# Antibody mutations at an acidic helical site of a Demequina DUF222 protein

How does an antibody grip a surface where negative charges lie beside oily side chains? Carboxylates are costly to pull out of water unless they find polar partners, while nonpolar groups need a close-fitting cover. A largely helical site on our target, a DUF222 domain-containing protein from Demequina, poses both problems at once.

Target sequence: MGLERTHREVIRLRAEYRQEPRAGALRLAQQLSWYSMELALAKQYDKSEQAWAEAFDVARHVLDEGGPTQYERTELIRIGVGAARAMRMVGLEAEATAVVEETELQYAKLVATAEDPTMVLAIRGAILGVRAEACREHGDRAGEIDVLCESVLEMLAGSEASPQIIGSMLRDPLRHLHDLLTEDAAR

Starting antibody Fv: VH: QVQLVESGGGVVQPGRSLRLSCAASGFTFFLKSMHWVRQAPGKGLEWVAVIEGDGKKTYSVDSVKGRFTISRDNSKNTLFLQMNSLRAEDTAVYYCAKQRSMRKKGYGLDVWGQGTTVTVSS VL: QSVLTQPPSVSAAPGQKVTISCSGSSSNIGKNGVSWYQQLPGTAPKLLIYINDERASGIPDRFSGSKSGTSTTLGITGLQTGDEADYYCGTWDSDLNAGVFGGGTKLTVL

Folding the sequences together gives this model.
Amino acid sequence: MGLERTHREVIRLRAEYRQEPRAGALRLAQQLSWYSMELALAKQYDKSEQAWAEAFDVARHVLDEGGPTQYERTELIRIGVGAARAMRMVGLEAEATAVVEETELQYAKLVATAEDPTMVLAIRGAILGVRAEACREHGDRAGEIDVLCESVLEMLAGSEASPQIIGSMLRDPLRHLHDLLTEDAAR
Amino acid sequence: QVQLVESGGGVVQPGRSLRLSCAASGFTFFLKSMHWVRQAPGKGLEWVAVIEGDGKKTYSVDSVKGRFTISRDNSKNTLFLQMNSLRAEDTAVYYCAKQRSMRKKGYGLDVWGQGTTVTVSS
Amino acid sequence: QSVLTQPPSVSAAPGQKVTISCSGSSSNIGKNGVSWYQQLPGTAPKLLIYINDERASGIPDRFSGSKSGTSTTLGITGLQTGDEADYYCGTWDSDLNAGVFGGGTKLTVL
Repeated sequence: MGLERTHREVIRLRAEYRQEPRAGALRLAQQLSWYSMELALAKQYDKSEQAWAEAFDVARHVLDEGGPTQYERTELIRIGVGAARAMRMVGLEAEATAVVEETELQYAKLVATAEDPTMVLAIRGAILGVRAEACREHGDRAGEIDVLCESVLEMLAGSEASPQIIGSMLRDPLRHLHDLLTEDAAR
Repeated sequence: QVQLVESGGGVVQPGRSLRLSCAASGFTFFLKSMHWVRQAPGKGLEWVAVIEGDGKKTYSVDSVKGRFTISRDNSKNTLFLQMNSLRAEDTAVYYCAKQRSMRKKGYGLDVWGQGTTVTVSS
Repeated sequence: QSVLTQPPSVSAAPGQKVTISCSGSSSNIGKNGVSWYQQLPGTAPKLLIYINDERASGIPDRFSGSKSGTSTTLGITGLQTGDEADYYCGTWDSDLNAGVFGGGTKLTVL
């Protein structure tokens, strides 16, 4: 059901994008990201890579004139996190790292203009999660601990604004950090 | 419009240094491996070096190892080639080029600059 | 000595067909996608073919590519005088960790 339907939707959204690039860019980038994931799952890796490249090229229009809204920048960061995970799954490590670095730059801009600190921390948690996963996959235990500590410290610093929501976000990074540190103590 | 523009070429004496730049536009620079390729006068194409999107992995042809360093600044969409200890045989037109695919299975250089000329003579 | 081997020249009359061969090894053509480039006099190279047989954007269908084992071939039909150029095959060599090119083939349209 997926590939042909998703491809037709990309074609439709691409036509809309050509008519009004700035207004259509985010929707097309989101759809290309979905299409790229379906192509990767179907092992059509060259087409998947082309869809990711187009998604990022299109997303530049959201970043250009006037700058993105907070919602748009959040969605671009989510696209980047998803892309980095997918790229690592299929062995594109350097590209995934470059994408994570770009999402860090976009996150810094989000922080500078943020109206909702809880959403900012949720996005930060998503980015740091991908970085911790990369450390784990490369056997970099010290790096994984550092990233998880950074995540916990940032959430604790922001917890006064939304203590219940931020507390729930702390559960997984604290558990992972505890597991890593008890492994070190047992050696 | 995808575009690559090289600069920094010139005439230099053997043993001196030059730094080449390549300004990129019209595509997502940090996703793409970037290459330098050179062509000596009247000769064919010679691959020189590549840098991966994150700037961390590089490869170069043996004849330039230890003398040339490829680098990139993703915040400025710029590719560089630092050329030290230049020799007469380094005389060439230097092209920057964009790799089309993220994978070697789909290797190809789909966009090239116009080139910048490096002349090493005593 | 180029890692990939091409004939130094080929020629044919306008309207005819020509093929340009390129030979390599299992670490390059045998393992990775092959591309073909056209270089008109005084210009930068232009990508014609990638992934052995896919045409780059804007390249007419009279240009074609194929690969068999460690060899690849560029085919040009309906030759035109504007096709006079140097043609290069290129790929990645996984043992050398390097891009590699053939020595180039000069096409003359007589």

Residues are numbered sequentially along each chain, without an antibody numbering scheme. All structures and binding changes here are a computational model's predictions, not observations. Each step mutates the reference, the best design so far, and is compared with it.

## Heavy-chain Lys32His / light-chain Asp95Ser

What happens when two charged side chains are replaced, through heavy-chain Lys32His and light-chain Asp95Ser? The pair is expected to enhance affinity, and this variant becomes the reference.

Heavy-chain Lys32 only grazes target Ala53, and the histidine makes no lasting contact. Light-chain position 95 has no steady target partner before or after. A salt bridge from heavy-chain Lys56 to target Glu101 is even lost, so the contacts do not explain the gain, and neither mutation can take sole credit.

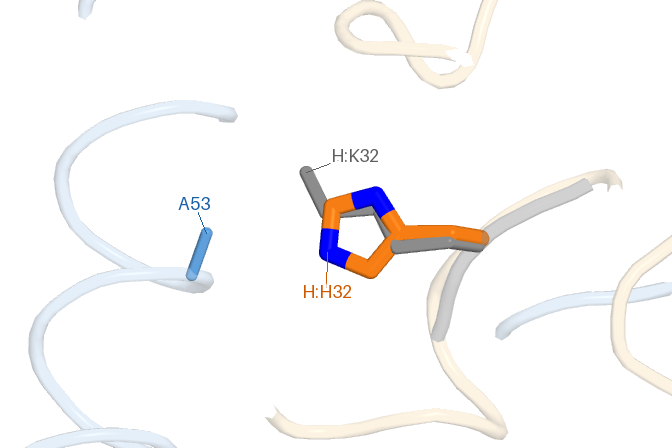
Heavy-chain Lys32His near target Ala53, with the old side chain in gray, the new one in orange and the target in blue. In every panel, a dashed line is a polar contact in that particular model; the text goes by what most predictions agree on, which may be fewer bonds.

## Heavy-chain Asp54Glu/Met102His

How do a longer acid and an imidazole ring fare in heavy-chain Asp54Glu/Met102His? The variant is expected to be a far weaker binder.

In the reference, Asp54 rests against target Ala94, Thr97 and Ala98, while Met102 lies among target Glu49, Met87, Leu92 and Glu95. The variant cannot be placed reliably. Glutamate may be too long, or histidine too rigid and polar, but their effects cannot be separated.

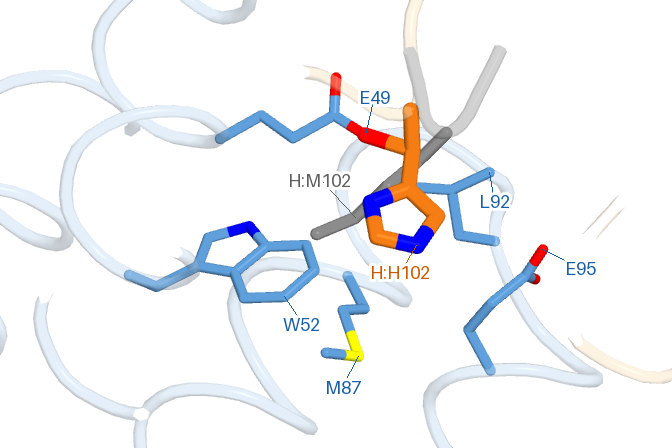
Heavy-chain Met102His with target Glu49, Trp52, Met87, Leu92 and Glu95.

## Heavy-chain Phe27Ile / light-chain Ile51Tyr

What if heavy-chain Phe27Ile removes one ring and light-chain Ile51Tyr adds another? Together they are predicted to diminish binding greatly.

Heavy-chain Phe27 merely brushes target Asp57 and Arg60, as light-chain Ile51 does target Asp46. Such faint contacts do not account for the loss, and the variant yields no dependable structure of the complex.

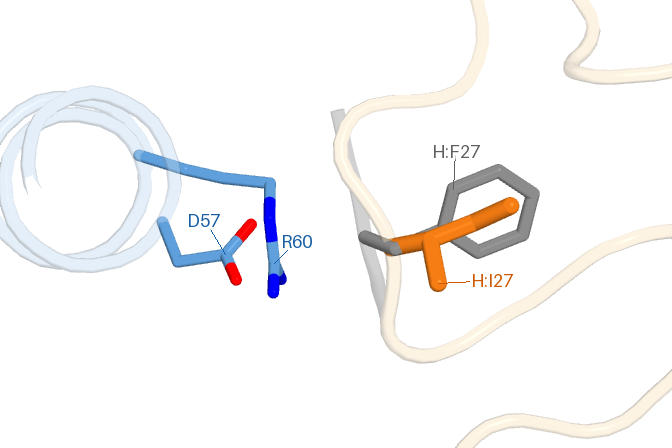
Heavy-chain Phe27Ile beside target Asp57 and Arg60.

## Heavy-chain Phe30His

What does exchanging one aromatic ring for another do in heavy-chain Phe30His? It is expected to reduce affinity sharply.

Phe30, in CDR-H1, lies against target Phe56, Ala98, Val99 and Glu102, a mostly nonpolar patch. Histidine's placement is uncertain, but its smaller, more polar ring probably covers this surface poorly and costs more to take out of water.

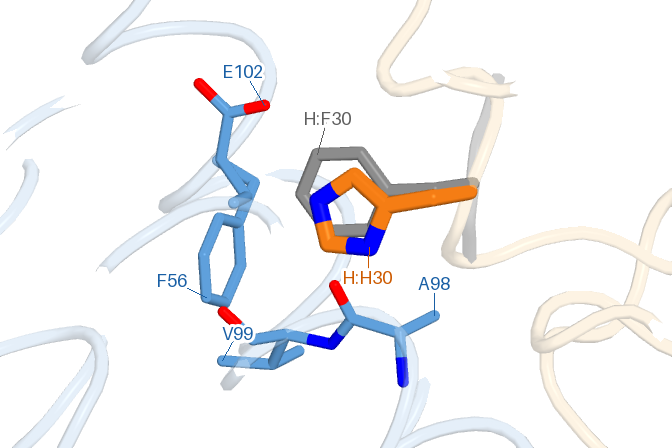
Heavy-chain Phe30His, laid onto the reference pose, with target Phe56, Ala98, Val99 and Glu102.

## Heavy-chain Leu31Ile

How much does moving a methyl group matter, as in heavy-chain Leu31Ile? The variant underperforms in silico by a wide margin.

Leu31 contacts target Phe56. Isoleucine keeps that contact and adds target Ala53, but neighbouring heavy-chain Phe30 loses its own contact with Phe56. Branching closer to the backbone may disturb how the two binder residues share this ring.

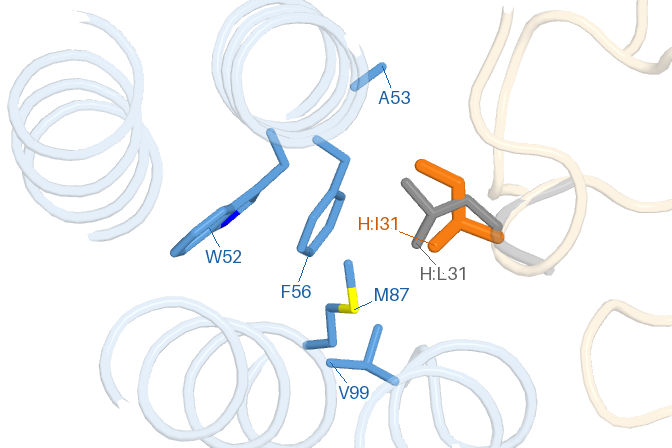
Heavy-chain Leu31Ile among target Trp52, Ala53, Phe56, Met87 and Val99.

## Heavy-chain Phe30Ser

What comes of a small hydroxyl side chain, with heavy-chain Phe30Ser? The mutation is expected to hurt badly.

No trustworthy binding arrangement emerges. Serine is presumably too short and polar to span target Phe56, Ala98, Val99 and Glu102 as the phenyl ring does.

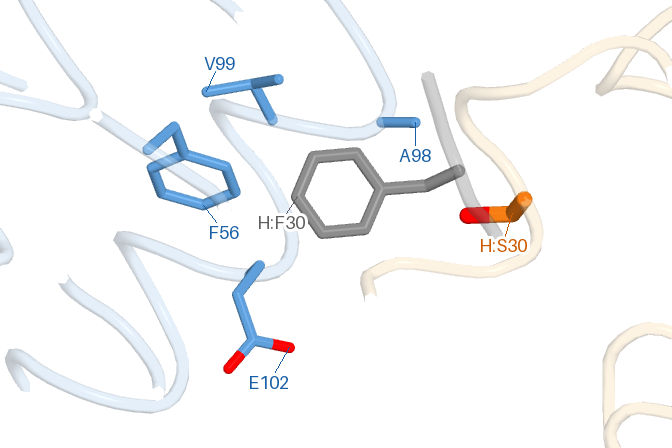
Heavy-chain Phe30Ser with target Phe56, Ala98, Val99 and Glu102.

## Heavy-chain Phe30Val

And what of a nonpolar replacement, heavy-chain Phe30Val? This variant is also expected to be a much weaker binder.

Its contacts cannot be assigned with confidence. Taken with histidine and serine, valine suggests that the patch around target Phe56 and Val99 needs a side chain that is both large and hydrophobic.

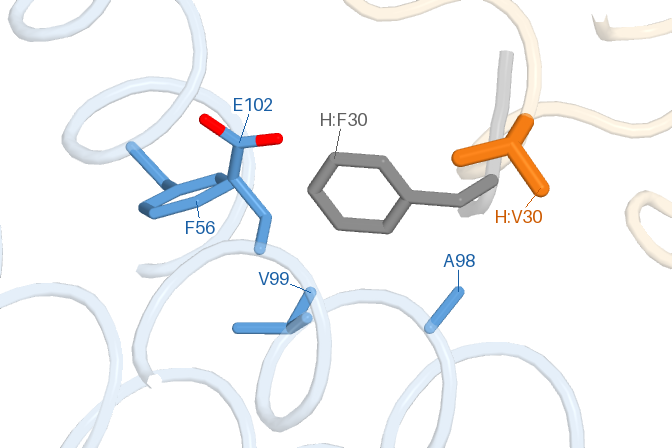
Heavy-chain Phe30Val with target Phe56, Ala98, Val99 and Glu102.

## Heavy-chain Ser101Gly/Arg103Ile

How does CDR-H3 respond to the less polar heavy-chain Ser101Gly/Arg103Ile? The pair is predicted to diminish binding severely.

Ser101 only skims target Glu49, whereas Arg103 forms a salt bridge with it, hydrogen-bonds to the backbone of target Val90 and leans on target Leu92. The variant's position on the target is unresolved. Isoleucine's side chain can make neither polar bond, and glycine may loosen the loop, so either could contribute.

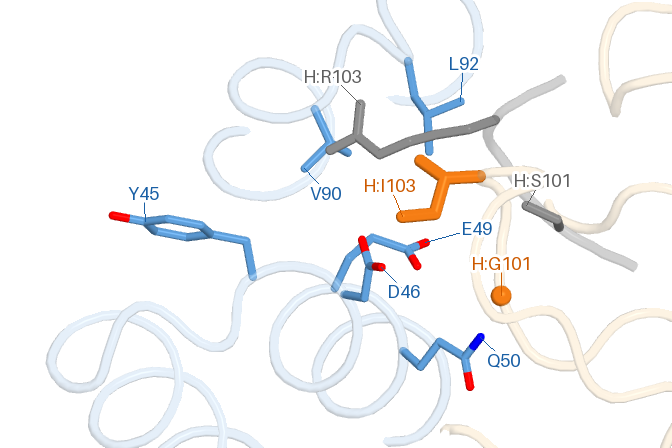
Heavy-chain Ser101Gly/Arg103Ile with target Tyr45, Asp46, Glu49, Gln50, Val90 and Leu92.

## Light-chain Val34Ala

What follows from trimming a CDR-L1 side chain by light-chain Val34Ala? The mutation is predicted to boost binding, and it joins the reference.

Neither valine nor alanine steadily touches the target, so contacts offer no explanation. An indirect effect on how the antibody's loops settle is possible.

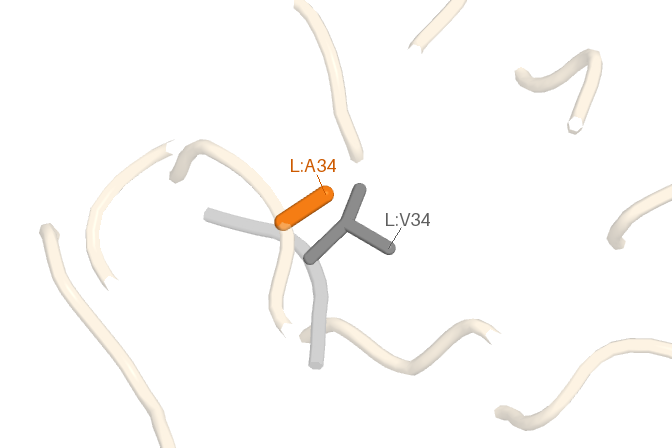
Light-chain Val34Ala, with no target residue near enough to draw.

## Heavy-chain Met102Arg

What does a positive charge do near two target glutamates, as in heavy-chain Met102Arg? It is expected to reduce affinity drastically.

Met102 contacts target Glu49 and Glu95 and hydrogen-bonds to Glu49 through its backbone, but it also nestles against target Met87 and Leu92. The arginine variant has no reliable fit. Those nonpolar neighbours probably favor a flexible, uncharged side chain despite the acids nearby.

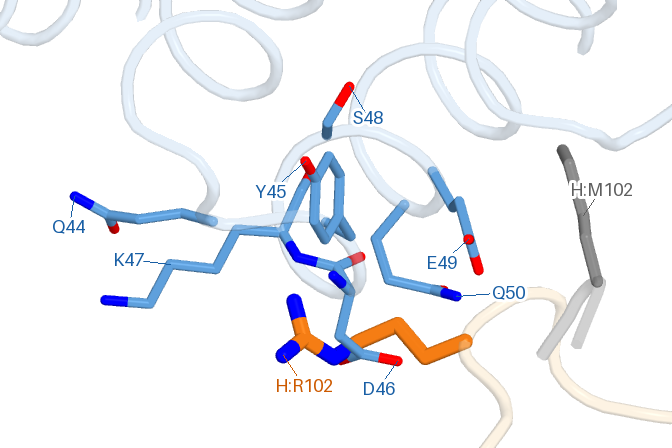
Heavy-chain Met102Arg, laid onto the reference pose, with target residues Gln44 through Gln50.

## Heavy-chain Gly53Ala

What does one added methyl group do in heavy-chain Gly53Ala? The variant outperforms the reference in silico and takes its place.

Gly53, in CDR-H2, hardly reaches target Ala98, while alanine sits against target Glu95. The methyl plausibly fills a small gap, and it may also restrain the loop, since alanine allows fewer backbone shapes than glycine.

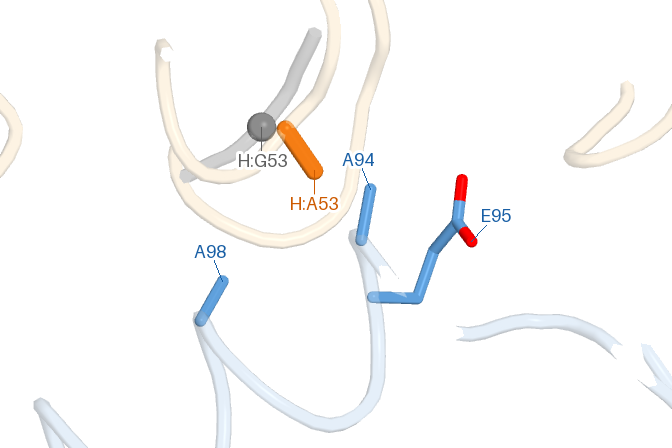
Heavy-chain Gly53Ala beside target Ala94, Glu95 and Ala98.

## Heavy-chain Arg103Met

What if heavy-chain Arg103Met keeps a long side chain but drops its charge? The variant is expected to be a weaker binder.

Methionine retains contact with target Tyr45 and Leu92, lies against target Glu49 and hydrogen-bonds to it through the backbone. Heavy-chain Ser101 also gains a hydrogen bond to Glu49. However, arginine's salt bridge to Glu49 and its bond to the target Val90 backbone disappear, as does a backbone hydrogen bond from heavy-chain Arg100 to target Gln50. The new contacts apparently repay only part of that loss.

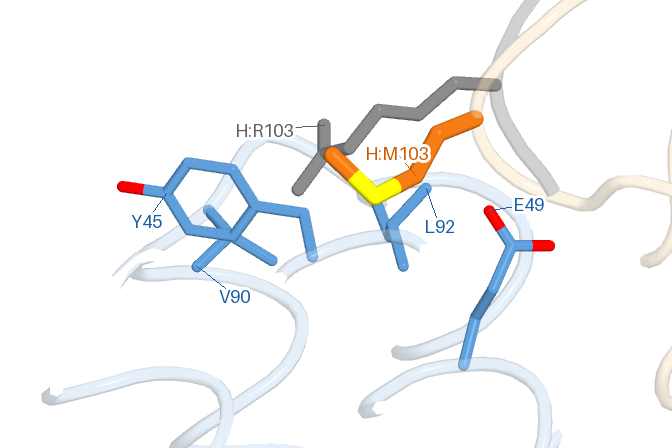
Heavy-chain Arg103Met with target Tyr45, Glu49, Val90 and Leu92.

## Heavy-chain Thr28Ile/Asp54Tyr

How do two larger, more hydrophobic residues fare in heavy-chain Thr28Ile/Asp54Tyr? They are expected to hurt greatly.

Thr28 touches target Phe56 and hydrogen-bonds with target Asp57 through both side-chain and backbone atoms. Asp54 rests on target Ala94 and Thr97. The new contacts are uncertain, and the missing threonine hydroxyl, the tyrosine's bulk or both could be responsible.

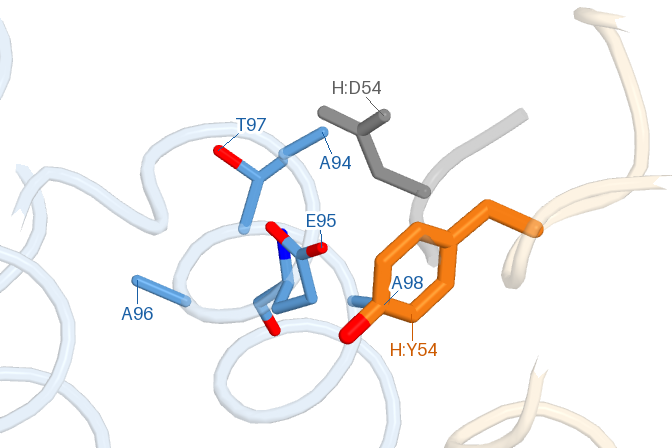
Heavy-chain Asp54Tyr with target residues Ala94 through Ala98.

## Heavy-chain Asp54Val

What about a compact nonpolar residue on its own, heavy-chain Asp54Val? The variant underperforms heavily in silico.

No convincing complex is modelled. Aspartate makes no salt bridge to the target, so its contacts with Ala94 and Thr97 there explain little. A short polar side chain may support the CDR-H2 turn, which would also fit the variants containing glutamate and tyrosine.

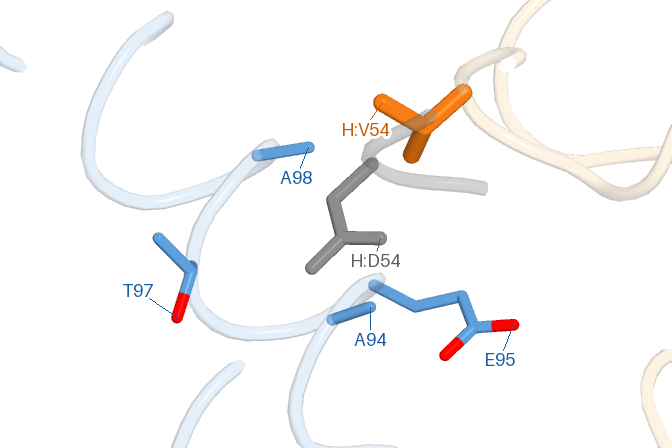
Heavy-chain Asp54Val near target Ala94, Glu95, Thr97 and Ala98.

## Heavy-chain Thr28Tyr

What happens when heavy-chain Thr28Tyr carries the hydroxyl out on a ring? The mutation is predicted to diminish binding steeply.

Where tyrosine would sit is unclear. Threonine's small size probably permits the close approach needed to hydrogen-bond with target Asp57 while touching target Phe56, and a bulkier residue may prevent it.

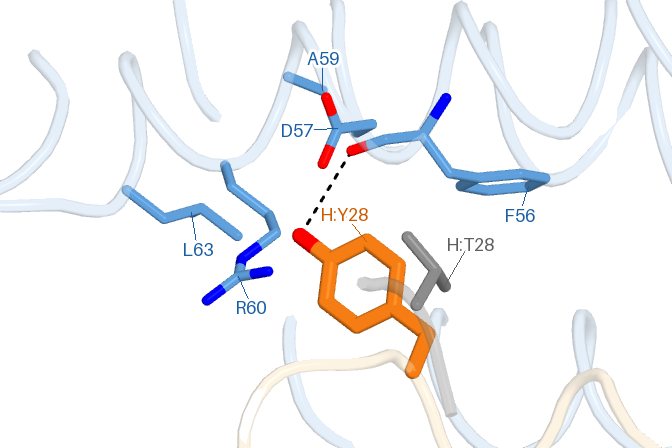
Heavy-chain Thr28Tyr with target Phe56, Asp57, Ala59, Arg60 and Leu63.

## Heavy-chain Leu31Trp

What does a broad indole ring bring in heavy-chain Leu31Trp? The variant is expected to be a far weaker binder.

Tryptophan keeps leucine's contact with target Phe56, adds target Ala53, Asp57, Met87, Glu95 and Val99, and hydrogen-bonds to Asp57. Heavy-chain Ala53 also gains contact with target Ala94, and heavy-chain Arg103 a salt bridge to target Asp46. Yet heavy-chain Thr28 loses its contact with Phe56 and its backbone-mediated bonds with Asp57. As with isoleucine, the added contacts seem to come at a neighbour's expense.

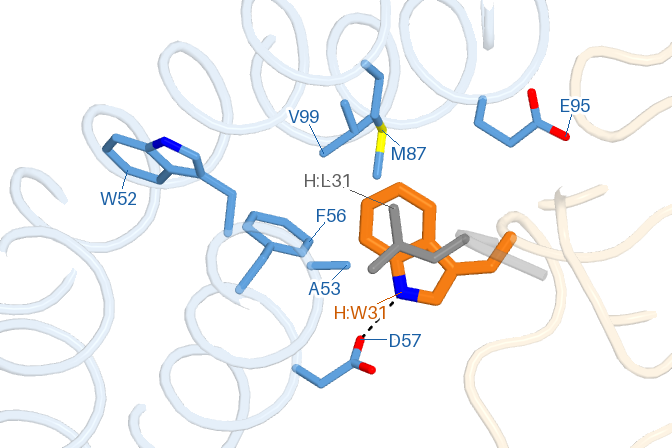
Heavy-chain Leu31Trp among target Trp52, Ala53, Phe56, Asp57, Met87, Glu95 and Val99.

## Heavy-chain Lys32His/Gly53Ala with light-chain Val34Ala/Asp95Ser

The best design of the series carries these four mutations. It is expected to be a far stronger binder than the start, and its interface is modelled with confidence.

Final sequence: VH: QVQLVESGGGVVQPGRSLRLSCAASGFTFFLHSMHWVRQAPGKGLEWVAVIEADGKKTYSVDSVKGRFTISRDNSKNTLFLQMNSLRAEDTAVYYCAKQRSMRKKGYGLDVWGQGTTVTVSS VL: QSVLTQPPSVSAAPGQKVTISCSGSSSNIGKNGASWYQQLPGTAPKLLIYINDERASGIPDRFSGSKSGTSTTLGITGLQTGDEADYYCGTWDSSLNAGVFGGGTKLTVL

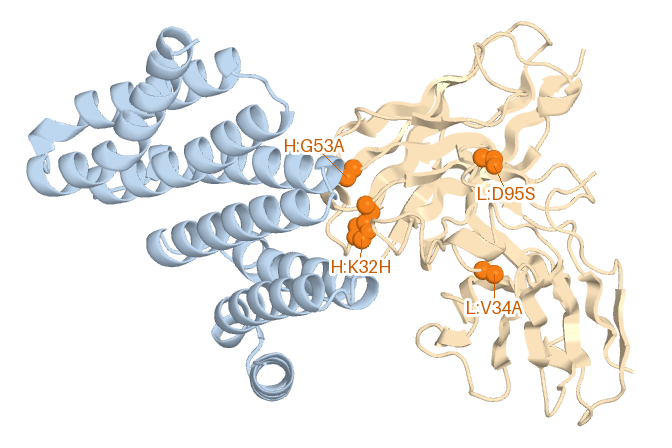
The whole final complex, with the target in pale blue, the binder in pale orange and side chains that differ from the start as orange spheres.

What, then, does this target want from a binder? The predictions favor an interface carried by the heavy-chain loops. In CDR-H1, they favor small, hydrogen-bonding Thr28 at target Asp57, the large nonpolar ring of Phe30 across target Phe56 and Val99, and the particular shape of Leu31 alongside. In CDR-H2, they favor the methyl of Ala53 against target Glu95 and short, polar Asp54 by target Ala94 and Thr97.

In CDR-H3, they favor flexible, neutral Met102 against target Met87 and Leu92, and positive Arg103 linking target Glu49 to the Val90 backbone. Heavy-chain Arg100 pairs with target Asp46, though no step tests it.

The predictions argue against shrinking heavy-chain Phe30, enlarging Thr28, making Asp54 hydrophobic, charging Met102 or neutralizing Arg103. They also disfavor extra contacts at heavy-chain position 31 that loosen its neighbours' hold on target Phe56 and Asp57.